Q: The target is a putative pterin-4-alpha-carbinolamine dehydratase: MDFTQKKCVSCEAGGDPLPDSEVQKNLASIPNWELDGKMIHREFEFQDFKDAMIFVNKVADLAESEGHHPDITIHWNKVRLDLWTHSMNGLSENDFIIASKIGKI

The starting nanobody, numbered sequentially along its chain, is: QVQLVESGGGSVQPGESLRLSCQASGRAVSEMSVAWYRQAPGKQRELVARIFRRGLTVYGDSAWGRFTISRDNTRNTVYLQMTSLNVEDTAVYYCNGRARESEYSFLLEEYWGRGTQVTVSS

This is the structural model for those sequences.
């Protein structure tokens, strides 16, 4: 499935996170992302801090435009992005949409 | 220091089966996300299969229906069982692992084995 063609939708009405069968299917399309507990995450490494911050700001622009935001951790030239849906206490389709679009930055 | 050592590669004829092993040291495979990648000459490295810490598995298009990834925590080893092999499966197969730098780190380190050659020819 090509998630880059989809738009995030609001999860504020609540609901259940995706079942493992859907998570498994969705992860096949984003192999660089790791599954850990209730979230998926990916590490990025850059030449220096300035390059890392340029990337982080591109992620911020994407997240604002979609209304769905990763947790962002920055360690000098390394960036970790965590995606999960807090209102569902787990993974939603939005997490995979954002993950796929991040991969195109 | 995490080390991954592949074994089980070799030459086989089309239609035969082969089992690759990736033995880990320095970390329990139950604490790792472990995958098999392969790279044929002149091609980009591609995901074959991954087993996540939770036990969930994913397969690349080339492996679907023919290969099975599994984990043996007792032997600290991840296997790739390959069946119905054909000449397009000829490649170097690499074990890949993702594990936290330390028990208290959110950052993952990525580890690669040296690879094992699989050759399928008539």
């Amino acid at each position: 499935m090509d998630f880059t063609q989809k738009k995030c939708v609001s999860c504020e009405a609540g609901g259940d996170p995706l079942p493992d069968s859907e998570v498994q299917k969705n992860l096949a399309s984003i192999p660089n992302w790791e599954l850990d507990g209730k979230m998926i995450h990916r590490e990025f490494e850059f030449q220096d801090f300035k390059d890392a911050m340029i990337f982080v700001n591109k992620v911020a622009d994407l997240a604002e435009s979609e209304g769905h935001h990763p947790d962002i951790t920055i360690h000098w030239n390394k960036v970790r992005l965590d995606l999960w849906t807090h209102s569902m206490n787990g993974l939603s389709e939005n997490d995979f949409i954002i993950a796929s679009k991040i991969g195109k930055i | 220091q995490v080390q991954l050592v592949e074994s089980g590669g070799g030459s086989v004829q089309p239609g035969e089966s082969l089992r690759l092993s990736c033995q880990a040291s320095g970390r329990a495979v139950s604490e790792m996300s472990v995958a098999w990648y392969r790279q044929a000459p002149g091609k980009q490295r591609e995901l074959v299969a991954r087993i996540f810490r939770r036990g969930l598995t994913v397969y690349g298009d080339s492996a679907w229906g023919r290969f099975t990834i599994s984990r043996d925590n007792t032997r600290n080893t991840v296997y790739l069982q390959m069946t119905s092999l054909n000449v397009e499966d000829t490649a170097v197969y690499y074990c890949n692992g993702r594990a936290r730098e330390s028990e208290y780190s959110f950052l993952l380190e990525e580890y690669w084995g040296r690879g094992t050659q699989v050759t399928v020819s008539s």

A: All structures and outcomes here come from computed predictions, with no measured affinities behind them.

Q: Would V58I/S105A be a step backward for this binder?

A: No, a predicted step forward, and it becomes the reference. Binder V58 rests against target Q24 and L27, while the larger isoleucine meets L27 and A28, perhaps fitting that helix better. Binder position 105 makes no lasting contact either way. Elsewhere, binder R54 gains contact with target G37, and binder R98 loses its hydrogen bond to the target's P31 backbone. Neither substitution can take sole credit.

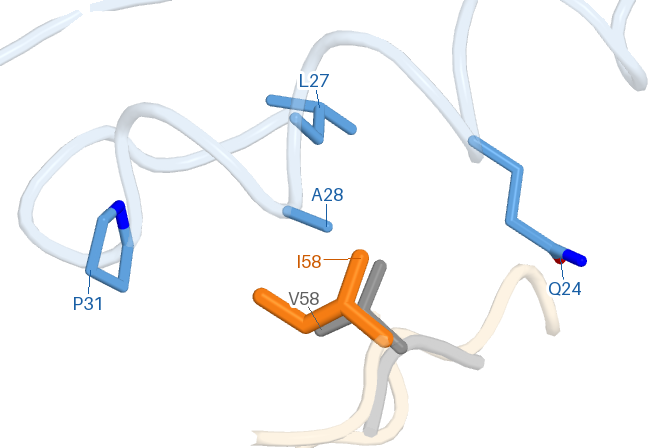
V58I, with the old side chain gray, the new one orange, and target Q24, L27, A28 and P31 blue. The close-ups each come from a single predicted structure, whose polar contacts are dashed; the description keeps to bonds found in a majority of the models.

Q: Is L56F/L107I worth it?

A: Probably not; binding is predicted to fall sharply. In the reference, binder L56 lies against target D20, V23, Q24 and L35, and binder L107 against target E43 and K78. The variant cannot be placed reliably, so its contacts cannot show which substitution is responsible.

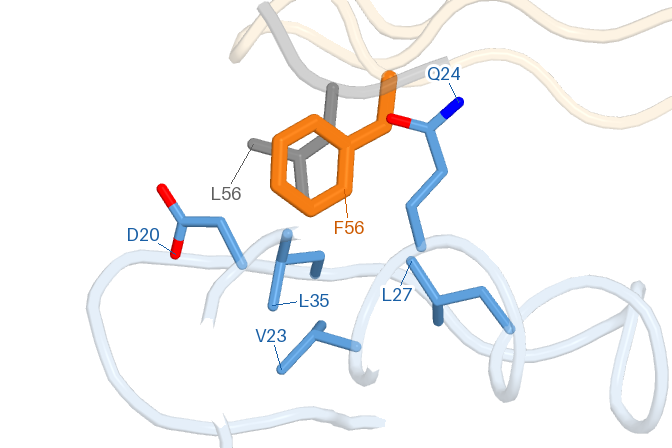
L56F beside target D20, V23, Q24, L27 and L35.

Q: Does F106L/L108I make a better or a worse binder?

A: A much worse one, by prediction, with no dependable binding position. Binder F106 covers target T73, H75 and R80, and its backbone hydrogen-bonds to that arginine. Binder L108 touches target E34 and H41. Both replacements remain hydrophobic, which suggests that shape matters in this part of CDR3.

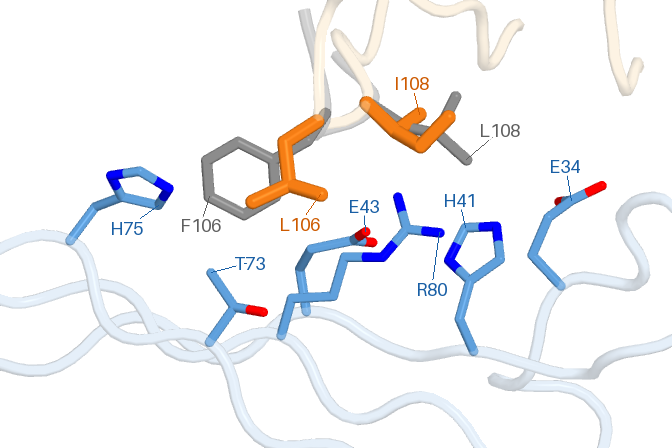
F106L/L108I with target E34, H41, T73, H75 and R80.

Q: Is S33D/F52M harmful or helpful?

A: Very harmful, the prediction says, and the docking becomes uncertain. Binder S33 in CDR1 hydrogen-bonds to target E34, and binder F52 in CDR2 sits on target L27, E34 and L35. Aspartate may repel the glutamate, while methionine lacks the ring's flat packing surface.

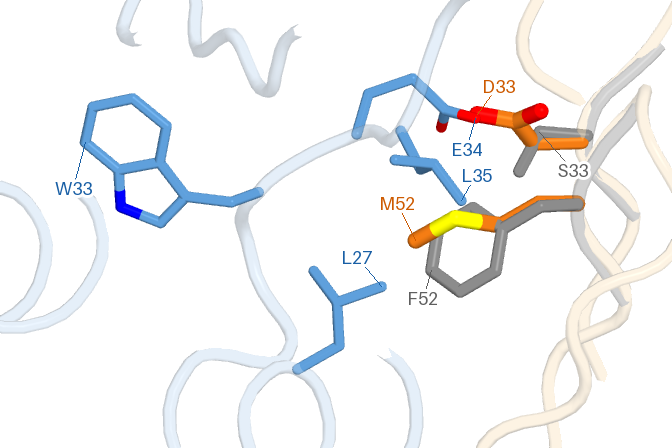
S33D/F52M laid onto the reference pose, near target L27, W33, E34 and L35.

Q: Does R54V/L56R improve recognition of the target?

A: No, predicted recognition worsens greatly, and no clear arrangement emerges. Valine cannot keep binder R54's salt bridge to target D20. The arginine at binder position 56 restores the charge, but may sit poorly where leucine meets the target's hydrophobic V23 and L35.

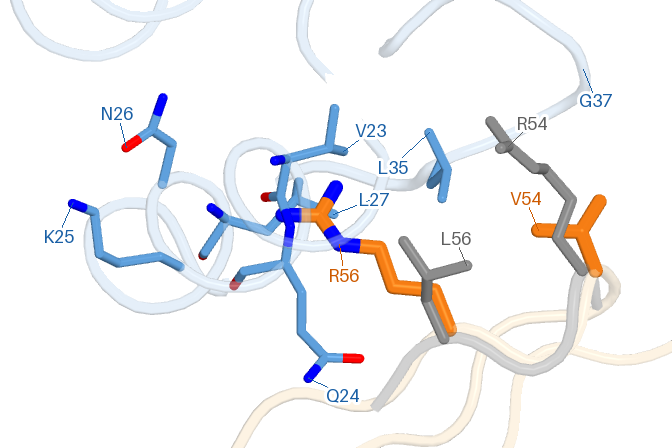
R54V/L56R laid onto the reference pose, near target V23, Q24, L27, L35 and G37.

Q: Quick check on R100H/F106S: gain, loss, or wash?

A: A large predicted loss, without a trustworthy placement. Binder R100 forms a salt bridge with target D36, although it also lies near the like-charged target R80. Histidine, shorter and mostly neutral, probably gives up that bridge, and serine offers little to replace binder F106's ring against target T73, H75 and R80.

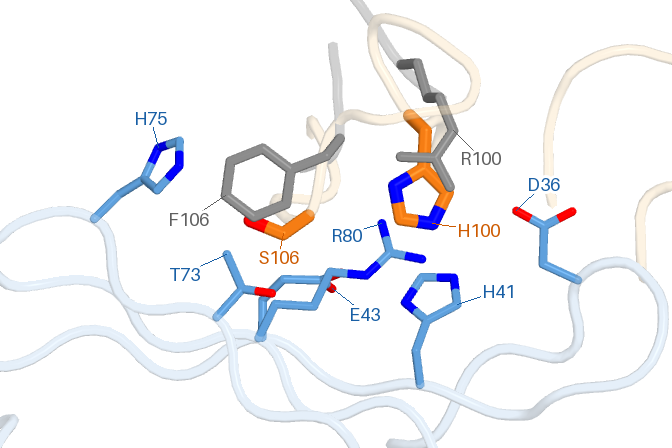
R100H/F106S laid onto the reference pose, near target D36, T73, H75 and R80.

Q: Would L56M/I58L set the binder back?

A: Yes, modelled binding worsens greatly. Yet binder M56 still touches target D20, V23, Q24 and L35, and binder L58 still touches target L27 and A28. Binder R54 switches its salt bridge from target D20 to D36, losing its contact with target L35 and its bond to the G37 backbone. Binder R98 regains its bond to target P31. These changes do not readily explain so large a drop.

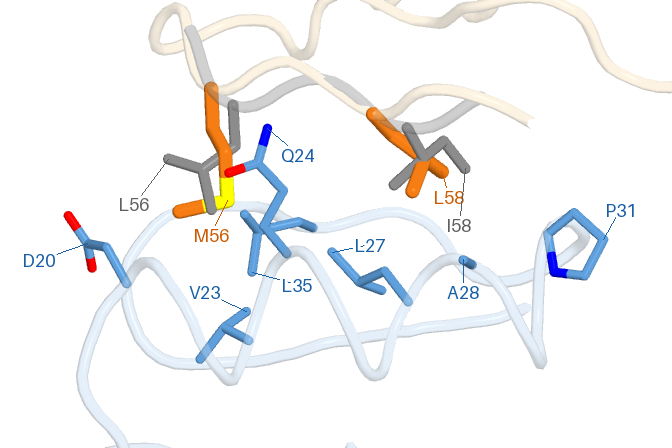
L56M/I58L with target D20, V23, Q24, L27, A28 and L35.

Q: What about Y59T/R100F, is that worth making?

A: Probably not; a steep fall in binding is expected, and the complex is poorly defined. Binder Y59 has no stable target contact, though it might support CDR2. Phenylalanine at binder position 100 removes the positive charge near target R80, but also the means to pair with target D36.

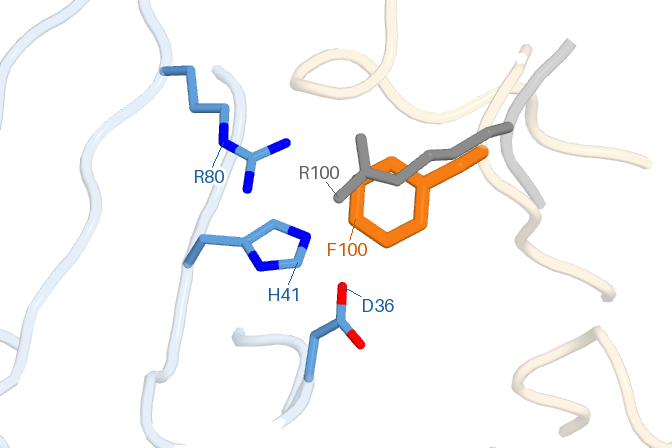
R100F beside target D36, H41 and R80.

Q: Is the binder better or worse with F52L/F106Y?

A: Far worse in the prediction, with no reliable docking. Leucine may cover target L27, E34 and L35 less fully than binder F52 does. Tyrosine keeps the ring at binder position 106, but adds a hydroxyl that may be hard to accommodate near target T73, H75 and R80.

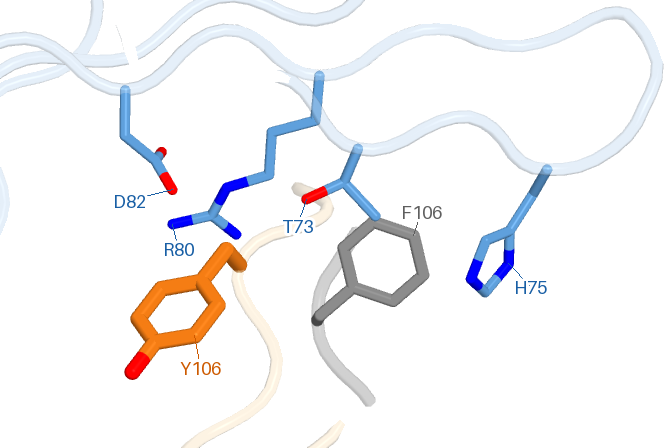
F106Y laid onto the reference pose, near target T73, H75, R80 and D82.

Q: Does I58M/L107K harm or help?

A: It is predicted to do great harm, leaving the binder's position unresolved. Binder I58, against target L27 and A28, becomes a more flexible chain. Binder L107 lies against target E43 and K78, so a lysine there could meet repulsion as well as attraction.

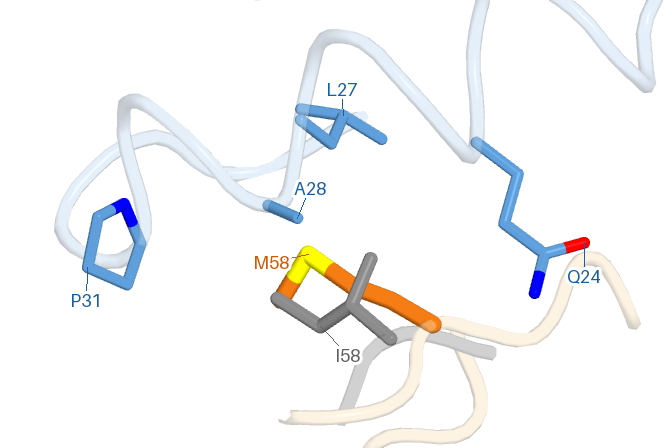
I58M beside target Q24, L27, A28 and P31.

Q: Does F52I/L56W confer better recognition?

A: No, computed recognition is much poorer, and no convincing complex results. Binder F52 and L56 both lean on target L35. Losing one ring while adding a very bulky one nearby may spoil their shared fit.

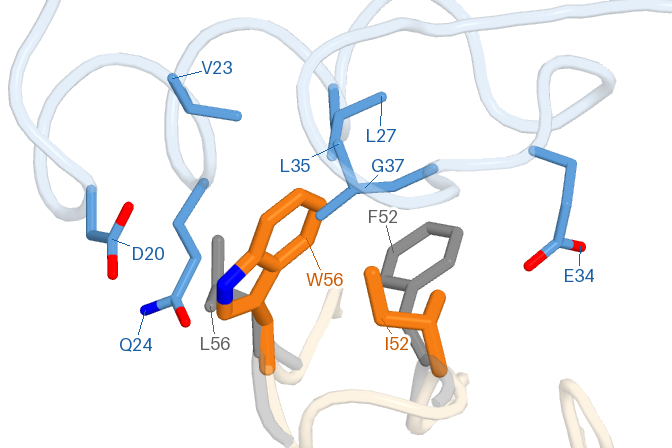
F52I/L56W laid onto the reference pose, near target D20, V23, Q24, L27, E34 and L35.

Q: L56M/F106Y: gain, loss, or wash?

A: A heavy predicted loss. The binder shifts, and its M56 keeps target D20, Q24 and L35 but misses V23. Binder Y106 retains the backbone hydrogen bond to target R80 without the former ring packing. Binder R54 also loses its bridge to target D20, its contact with L35 and its bond to the G37 backbone. Poorer packing at either substituted site could contribute.

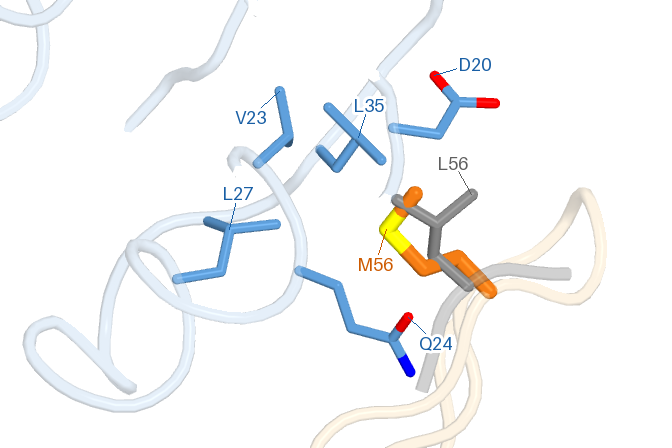
L56M beside target D20, V23, Q24, L27 and L35.

Q: Would S33P/L56V be a step backward?

A: Yes, predicted binding drops steeply, and the placement is uncertain. Proline removes the hydroxyl of binder S33, the partner of target E34, and may distort CDR1. Valine may be too short to reach across target D20, V23, Q24 and L35 as leucine does.

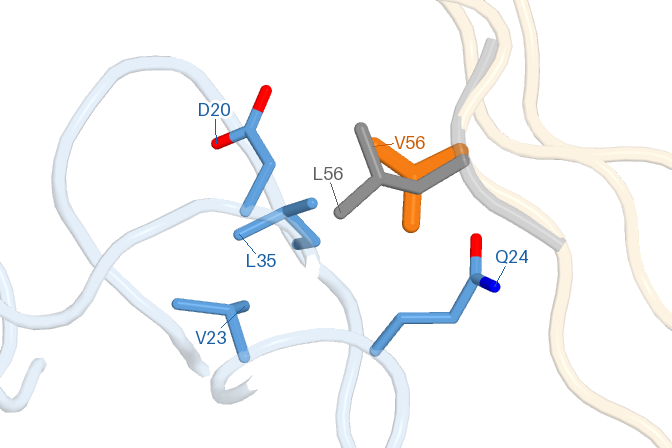
L56V laid onto the reference pose, near target D20, V23, Q24 and L35.

Q: Is F52D/T57P worthwhile?

A: Probably not; much weaker binding is expected, with no well-defined complex. Aspartate puts a charge where binder F52 meets target L27, L35 and the acidic E34. Binder T57 hydrogen-bonds through its backbone to target Q24, which proline could disrupt, being rigid and lacking an amide hydrogen.

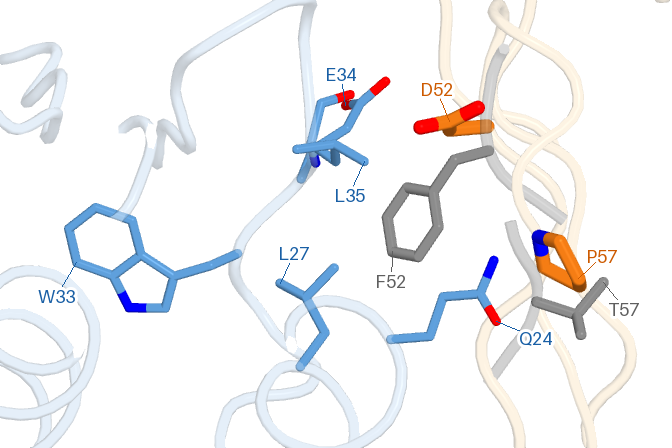
F52D/T57P with target Q24, L27, W33, E34 and L35.

Q: Does I58V/R100G give a better or a worse binder?

A: A far worse one is predicted, and it cannot be positioned with confidence. Valine only restores the starting residue beside target L27, so suspicion falls more on glycine, which cannot bridge to target D36 and may loosen CDR3. The pair does not separate their effects, however.

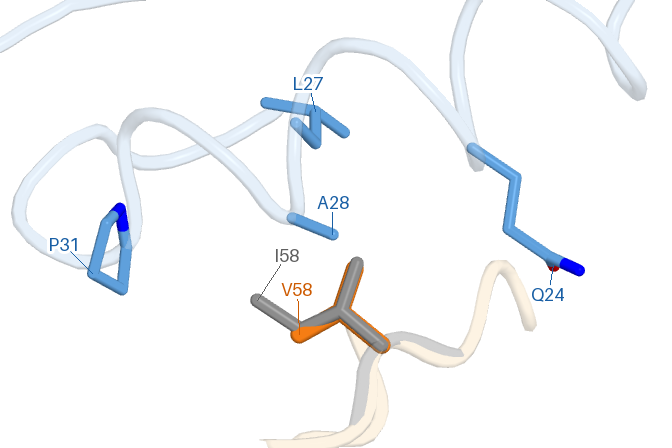
I58V laid onto the reference pose, near target Q24, L27, A28 and P31.

Q: Is L56F/E109K harmful or helpful?

A: Helpful, by prediction, and it becomes the reference. Binder F56 keeps leucine's contacts with target D20, V23, Q24 and L35, perhaps filling the space better. Binder position 109 has no persistent contact before or after, but a positive charge may suit this acidic site from a distance. Binder L107 gains target E45, and binder R98 recovers its bond to the target's P31 backbone.

Binder R54 trades target D20 for D36 and loses the same contacts as with L56M/I58L, so that switch alone explains neither outcome. Since L56F/L107I fares badly, either L107I does the damage there or E109K compensates here, or both.

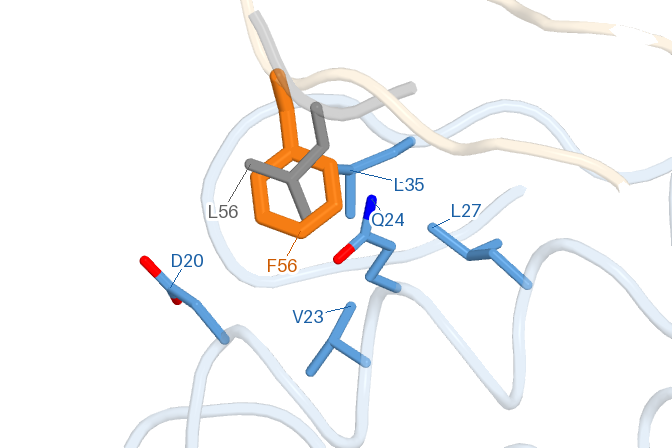
L56F with target D20, V23, Q24, L27 and L35.

Q: Does F106Y/L108A improve recognition?

A: No, predicted recognition falls far below the new reference, with no reliable placement. Binder F106 now lies against target T73, H75, K78, V79 and R80, where an added hydroxyl may fit poorly. Alanine is probably too small to replace binder L108 against target E34 and H41.

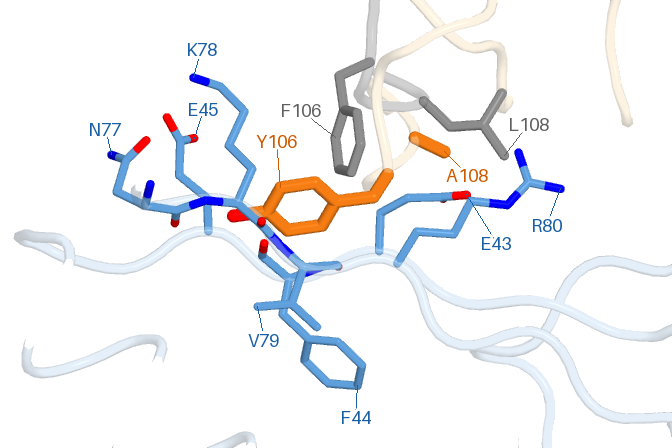
F106Y/L108A laid onto the reference pose, near target E43, E45, K78, V79 and R80.

Q: Which design is best overall?

A: The one carrying L56F/V58I/S105A/E109K. It is predicted to bind far better than the start, with moderate confidence in its interface: QVQLVESGGGSVQPGESLRLSCQASGRAVSEMSVAWYRQAPGKQRELVARIFRRGFTIYGDSAWGRFTISRDNTRNTVYLQMTSLNVEDTAVYYCNGRARESEYAFLLKEYWGRGTQVTVSS

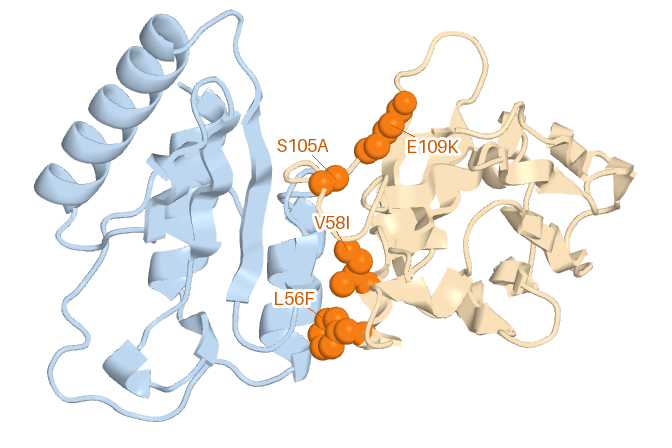
The final complex, with the target pale blue, the binder pale orange and the side chains that differ from the start as orange spheres.

Q: What does this target want from a binder?

A: The predictions favor closely fitted hydrophobic side chains. In CDR2, binder F52, F56 and I58 cover the patch around target V23, Q24, L27 and L35. In CDR3, binder F106, L107 and L108 lie on the target's strands, around H41, E43, H75 and R80.

They also favor polar and positive partners for the target's acids. Binder S33 and R98 engage target E34, binder R53 and R54 pair with target D36, and binder R100 now pairs with target E43.

The predictions argue against adding acids near target E34, giving up binder R54 or R100, replacing binder F52 or F106, and putting proline into the contacting loops. Even pairs of conservative hydrophobic swaps can fare very badly. Because every step changes two residues, these preferences for individual positions remain inferences.